Student: Which surface does this nanobody cover on its target, a phage tail protein from Vibrionaceae?

The target sequence is: MEIFEIKLGNSIGPVKLGMTETEVNNVIGAPDCIYGHRHHFLDGLMVDFDNEGRVEFIEAAASELFSTTLLGFDVHRTLATNVLERIQLEGNYDHSDPELGYSYVFKELQLSFWRPTLPDLEEGERLYFQSVAIAAEGYFE

The starting binder is: DVQLQASGGGSVQAGGSLRLSCVASQNIRQFPQLGWYRQVPGSQRERVALIHNFDPYLAGSVEGRFTISRDNAKNSIYLQMNNLKPEDSAVYYCRAKGRHVYWGQGTQVTVSS

Computed backbone of the complex, before any changes:
């Protein structure tokens, strides 16, 4: 299983913010599919290009082909509450976000976590984030 | 600049069906999130259905009755609403989110008992 480390403000695994399409393809191969400015790789890595053809947003979903780590822990296999607790030592998330609970946006870190549903009374099934993303400076306003 | 045109609302008796459509002015394939929200006067908009990347998610209150889908060739997303109940009455808004958030103008659904 491939391990993709998140380097905040910079990269997820081999894909860096600011790369061209050619540079991305050189480091992780051809995309599985392309939808507009969004390229999909490895059944869970999504890369968005800005209007100038540069990577502005990288999203890593939970995948069986790779794991995604930040600060030494797996972001998709660590309880969401523990992920938030650890990241809050580095920065704060936007408490005024109307999607709060589903989405946690750390604007100062240009980092976000997402899950499709809120925790329910049966706690065991929805305790993890489904995706994590980093973005170019100013992307999350 | 993205424009979303929602349509397909109307009045129906409880148990009936409606299909909402939302046509985008640009390629919807560029949006990681496409969804339907609804709002009753005096309340906040609530998420009804969402496609994140390729996976659909339904609110618990509509699961089993509503289905969200997309047609990339027509730049459209749909909400099929079956077995409608009076509590489903609301203005329904489509939403597309990538770097920016875009909303449709809304379409009224009214379900009478």
């Amino acid at each position: 299983m491939e391990i993709f480390e998140i380097k905040l403000g910079n990269s997820i695994g081999p894909v860096k913010l600011g790369m061209t399409e050619t540079e991305v393809n050189n480091v992780i191969g051809a995309p599985d599919c392309i939808y507009g400015h969004r390229h999909h790789f490895l059944d869970g890595l999504m890369v968005d290009f800005d209007n100038e053809g540069r990577v502005e947003f990288i999203e890593a979903a939970a995948s069986e082909l790779f794991s995604t780590t930040l600060l030494g822990f797996d972001v998709h296999r660590t309880l969401a509450t523990n992920v938030l607790e650890r990241i809050q030592l580095e920065g704060n998330y936007d408490h005024s976000d109307p999607e709060l609970g589903y989405s946690y946006v750390f604007k100062e870190l240009q980092l976000s976590f997402w899950r499709p549903t809120l925790p329910d009374l049966e706690e065991g099934e929805r305790l993890y984030f489904q995706s994590v993303a980093i973005a170019a400076e100013g992307y999350f306003e | 600049d993205v424009q979303l045109q929602a349509s397909g609302g109307g009045s129906v008796q409880a148990g009936g069906s409606l299909r909402l459509s939302c046509v985008a002015s640009q390629n919807i394939r560029q949006f990681p999130q496409l969804g339907w929200y609804r709002q009753v006067p005096g309340s906040q908009r609530e998420r009804v259905a969402l496609i994140h990347n390729f996976d659909p998610y339904l609110a618990g209150s509509v699961e089993g009755r509503f289905t969200i889908s997309r047609d990339n060739a027509k730049n459209s997303i749909y909400l099929q609403m079956n077995n409608l109940k009076p509590e489903d009455s609301a203005v329904y808004y489509c939403r597309a989110k990538g770097r920016h958030v875009y909303w449709g103008q809304g379409t009224q659904v009214t379900v009478s008992s």

Tutor: It covers several strands and neighbouring loops, where aromatic and charged side chains mix. All structures and binding changes here are computed, and none is confirmed by measurement. Numbering is sequential along each chain, with no antibody scheme.

Student: Tell me what Y57F with R99D does to affinity for the target.

Tutor: Lowers it greatly, the prediction says. In the starting binder, Tyr57 in CDR2 rests against the target's Trp114 and Pro116. Arg99 in CDR3 forms a salt bridge with target Glu56, hydrogen-bonds to the Gly138 backbone and lies against Tyr139. The variant has no reliable pose. Aspartate would plausibly repel Glu56, but the swaps aren't separated. The start remains the working design.

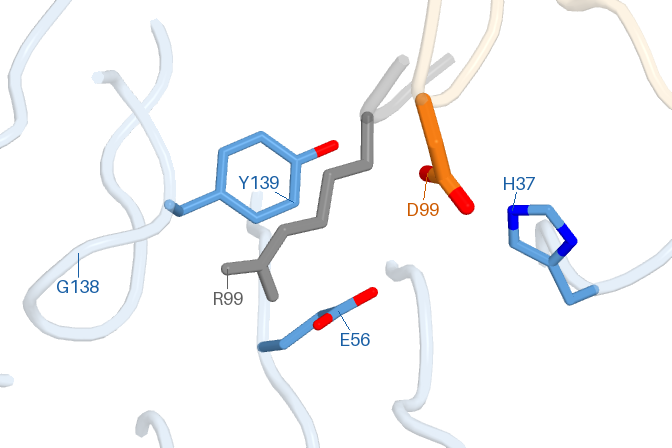
R99D near target His37, Glu56, Gly138 and Tyr139, with the old side chain gray, the new one orange and target residues blue. In every panel, a dashed line is a polar contact in that particular model; some don't hold up in repeat predictions, and the text doesn't count them.

Student: Is the G98F, R99W variant a stronger binder?

Tutor: No, it's predicted to be far weaker, so neither swap stays. Binder Gly98 only grazes target Tyr139, and with both swaps the binder can't be placed confidently. Bulky rings may crowd CDR3, and tryptophan cannot replace arginine's charge.

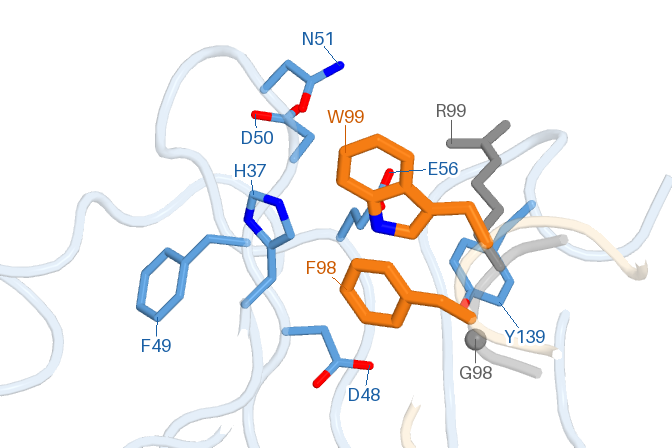
R99W and G98F near target His37, Asp48, Glu56 and Tyr139.

Student: What consequence does R29T with H100Y have for binding?

Tutor: Predicted binding becomes stronger, and this becomes the working design. Thr29 in CDR1 leans on target Tyr35, as arginine did, while binder position 100 has no lasting target contact before or after. The contacts don't explain the gain.

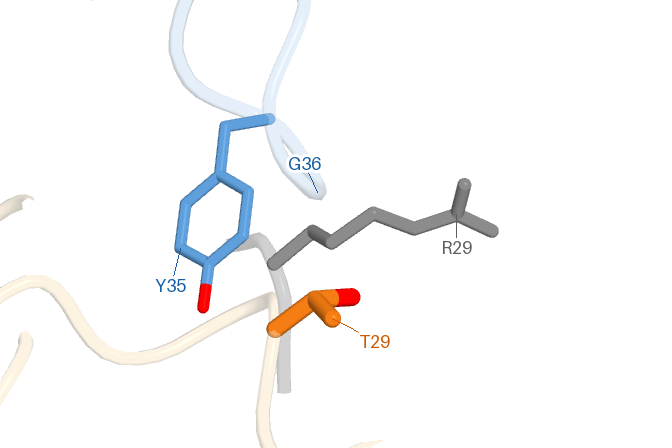
R29T beside target Tyr35 and Gly36.

Student: Tell me what H52M with F54N does to affinity.

Tutor: Lowers it sharply in the prediction, so both are dropped. In CDR2, Met52 still touches target Trp114 but loses histidine's hydrogen bond to Glu59. Binder Phe54 lies against target Tyr35 and His40, whereas asparagine touches and hydrogen-bonds to Tyr35 alone. Either loss could matter.

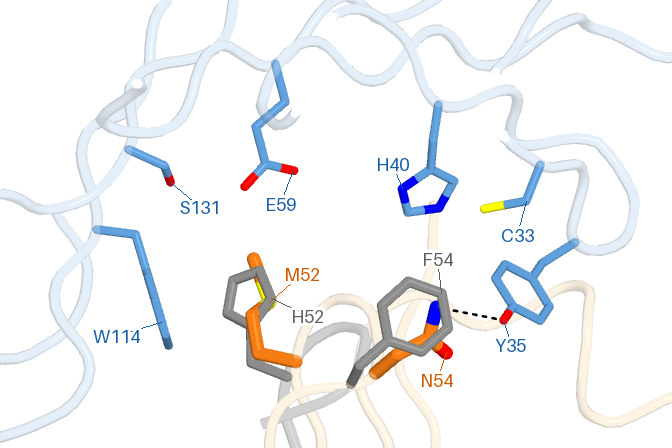
H52M and F54N among target Tyr35, His40, Glu59 and Trp114.

Student: Is the N53D variant a stronger binder?

Tutor: Yes, it's predicted to be stronger, and the swap is kept. Asn53 in CDR2 hydrogen-bonds to target Arg38. Aspartate makes that a salt bridge while staying against His40. The two side chains have nearly the same shape, so the added negative charge is the likely benefit.

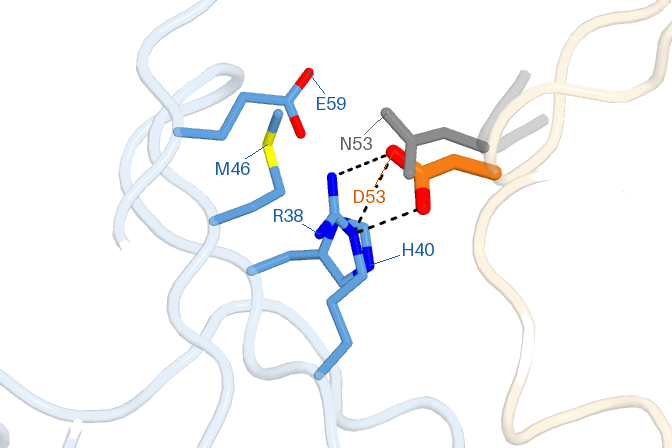
N53D beside target Arg38, His40, Met46 and Glu59.

Student: What consequence does F54L with R99G have?

Tutor: Computed binding becomes much weaker, so the working design stands. Binder Leu54 reaches target Tyr35 but not Cys33 or His40, which phenylalanine also covers. Binder Gly99 offers only a backbone hydrogen bond to target Tyr139, giving up the Glu56 salt bridge. Other contacts rearrange, and new salt bridges, including binder Arg47 to target Glu99, evidently don't compensate.

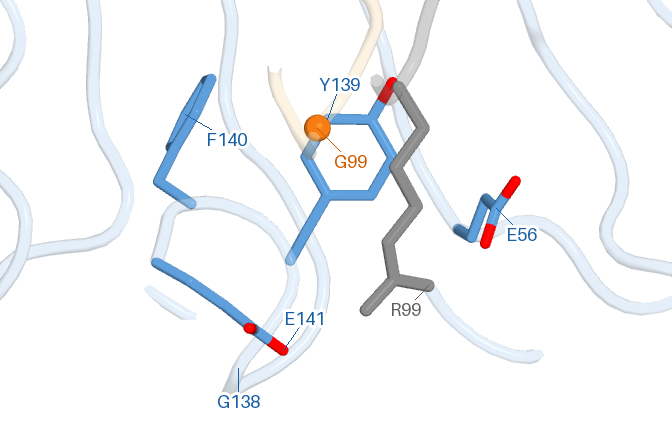
R99G near target Glu56, Gly138 and Tyr139.

Student: Tell me what P56T does to affinity.

Tutor: Leaves it about unchanged, as modelled, and the swap isn't kept. Neither proline nor threonine at this CDR2 position steadily touches the target, which probably explains the tolerance.

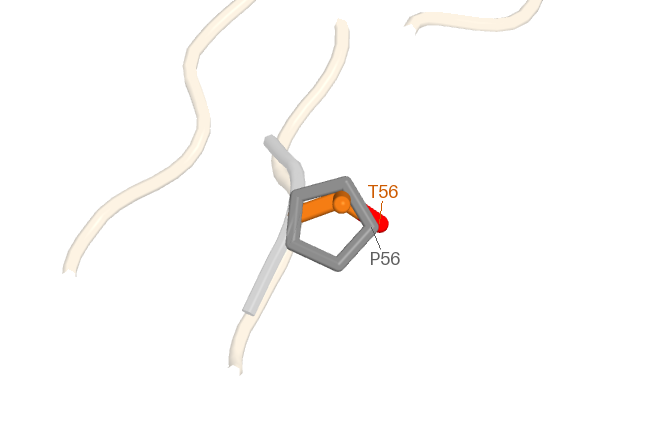
P56T, with no target residue near enough to draw.

Student: Is the F54G, G98E variant a stronger binder?

Tutor: No, it's expected to be much weaker and is set aside. Glycine at binder position 54 leaves the target's Cys33, Tyr35 and His40 without their partner ring, and binder Thr29 and Arg70 also lose Tyr35. Binder Glu98 gains a hydrogen bond to target His37, but the lost packing may outweigh it.

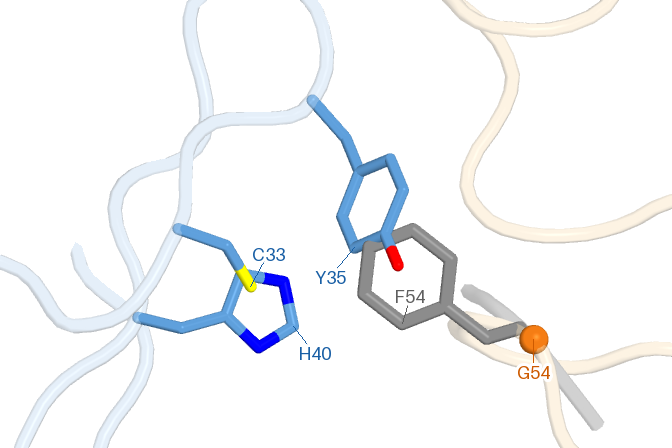
F54G beside target Cys33, Tyr35 and His40.

Student: What consequence does H52K with V101A have for binding?

Tutor: It becomes stronger in the prediction, and both join the working design. Binder His52 by now only rests on target Trp114. Lysine keeps that contact and adds a salt bridge to Glu59, despite the target's positive Arg38 nearby. Binder Arg95 also gains a salt bridge to target Glu99. Position 101 in CDR3 makes no steady contact either way, so lysine seems the likelier cause, though this trial doesn't isolate it.

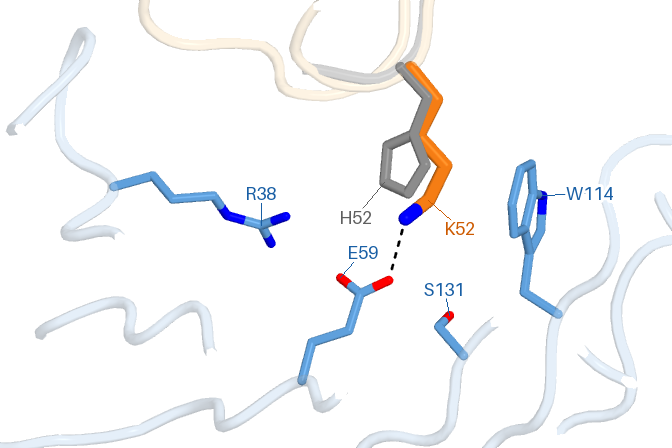
H52K among target Arg38, Glu59, Trp114 and Ser131.

Student: Tell me what K52M with D53W does to affinity.

Tutor: Predicted affinity falls steeply, and neither swap is retained. Binder Lys52 and Asp53 pair with target Glu59 and Arg38 respectively, while the variant has no trustworthy pose. Replacing both charges with hydrophobic groups probably suits this charged patch poorly.

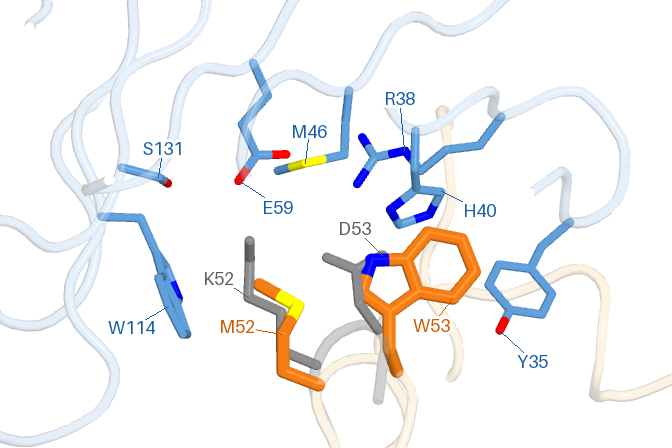
D53W and K52M near target Arg38, His40, Glu59 and Trp114.

Student: Is the P32A, R95K variant a stronger binder?

Tutor: No, it's modelled as far weaker, so the working design stays. Pro32 in CDR1 sits against target Arg38, and Arg95 in CDR3 pairs with target Glu99. Neither replacement holds its contact, the binder shifts, and its Phe54 leaves target Cys33. Lysine keeps the charge, so arginine's reach may matter, though losing proline's rigidity could also be responsible.

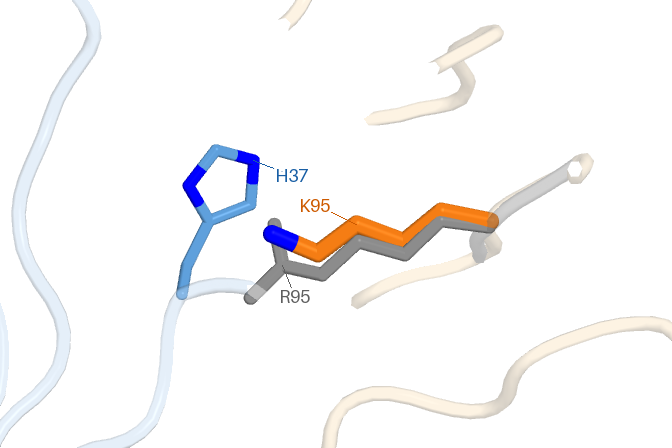
R95K near target His37, with the old binder laid onto the new pose.

Student: What consequence does D53S with R95S have?

Tutor: Predicted binding becomes much weaker, and both are discarded. Binder Ser53 hydrogen-bonds to target Arg38 but loses the salt bridge and the His40 contact. Binder Ser95 no longer reaches target Glu99. The binder's Lys97 pairs with that glutamate instead, apparently without making up the difference.

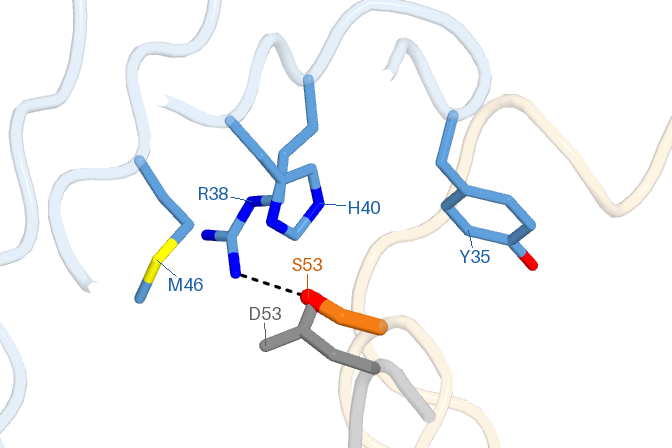
D53S beside target Tyr35, Arg38, His40 and Met46.

Student: Tell me what F54N alone does to affinity.

Tutor: Lowers it greatly, by the prediction, so binder Phe54 stays. Its ring spans target Cys33, Tyr35 and His40, and with asparagine no dependable pose emerges. This trial isolates the position and suggests that a small polar group cannot replace that broad nonpolar face.

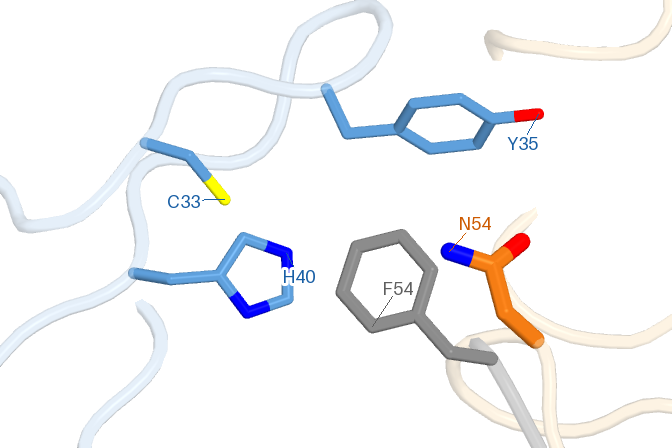
F54N near target Cys33, Tyr35 and His40, with the variant laid onto the earlier design's pose.

Student: Is the D53S, F54W variant a stronger binder?

Tutor: No, it's computed to be far weaker and isn't adopted. Binder Ser53 merely brushes target Arg38, without a salt bridge. Binder Trp54 keeps target Tyr35 but loses Cys33 and His40. A larger ring may fit less well, although serine shares the suspicion.

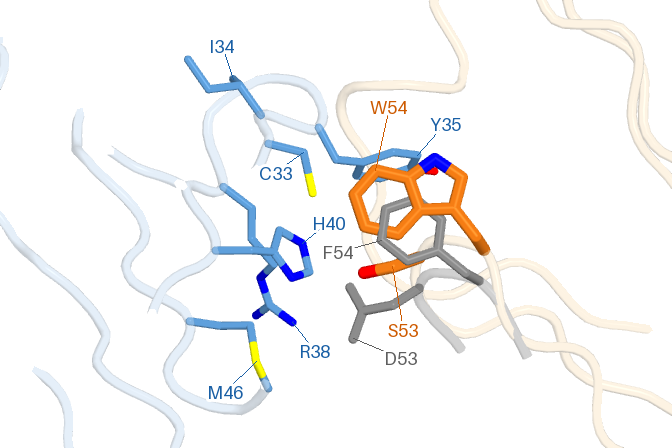
F54W and D53S among target Cys33, Tyr35, Arg38 and His40.

Student: What consequence does R95L with R99Y have for binding?

Tutor: It becomes much weaker in the prediction, so both arginines stay. Binder Leu95 hardly reaches target Glu99. Binder Tyr99 still lies against target Tyr139 and hydrogen-bonds to the backbone there and at Gly138, but cannot form the Glu56 salt bridge. The missing positive charges are a plausible cause.

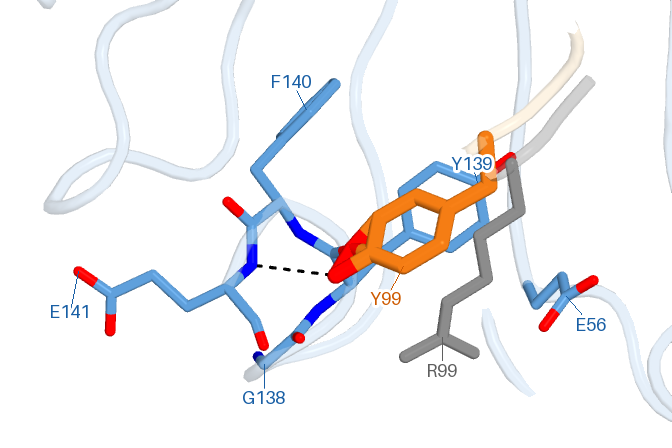
R99Y beside target Glu56, Gly138 and Tyr139.

Student: Which design is best overall?

Tutor: The one carrying R29T, H52K, N53D, H100Y and V101A. It is predicted to bind far better than the start, with a confidently modelled interface.

Its sequence is: DVQLQASGGGSVQAGGSLRLSCVASQNITQFPQLGWYRQVPGSQRERVALIKDFDPYLAGSVEGRFTISRDNAKNSIYLQMNNLKPEDSAVYYCRAKGRYAYWGQGTQVTVSS

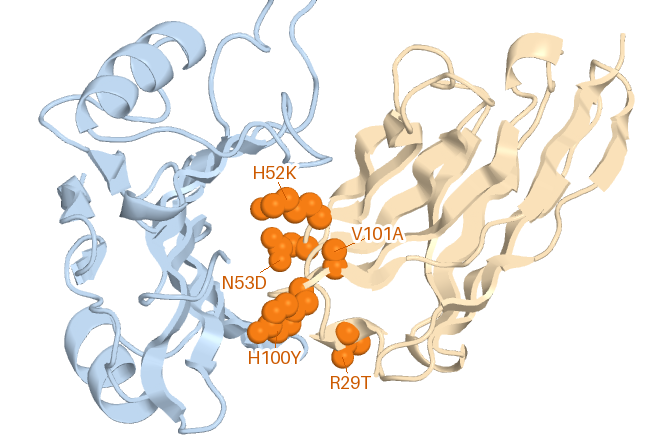
The whole final complex, with the target pale blue, the binder pale orange and side chains that differ from the start as orange spheres.

Student: So what does this target want from a binder?

Tutor: The predictions favor matched charges beside a well-fitted ring. In CDR2, that means positive Lys52 for target Glu59, negative Asp53 for target Arg38, and Phe54 across target Cys33, Tyr35 and His40. In CDR3, they favor arginines at 95 and 99, facing target Glu99 and Glu56 respectively. Single swaps support positions 53 and 54, while the others rest on paired swaps.

Around this core, binder Thr29, Arg70 and Asn72 meet target Tyr35, and binder Pro32 meets Arg38. Binder Tyr57 covers target Trp114 and Pro116, while framework Tyr37 and Arg47 reach target Glu99 and Tyr102. Binder positions 56, 100 and 101 make no steady contact and seem more tolerant. The predictions argue against shrinking or enlarging Phe54, and against trading the salt-bridging side chains for neutral or oppositely charged ones, even when new contacts appear elsewhere.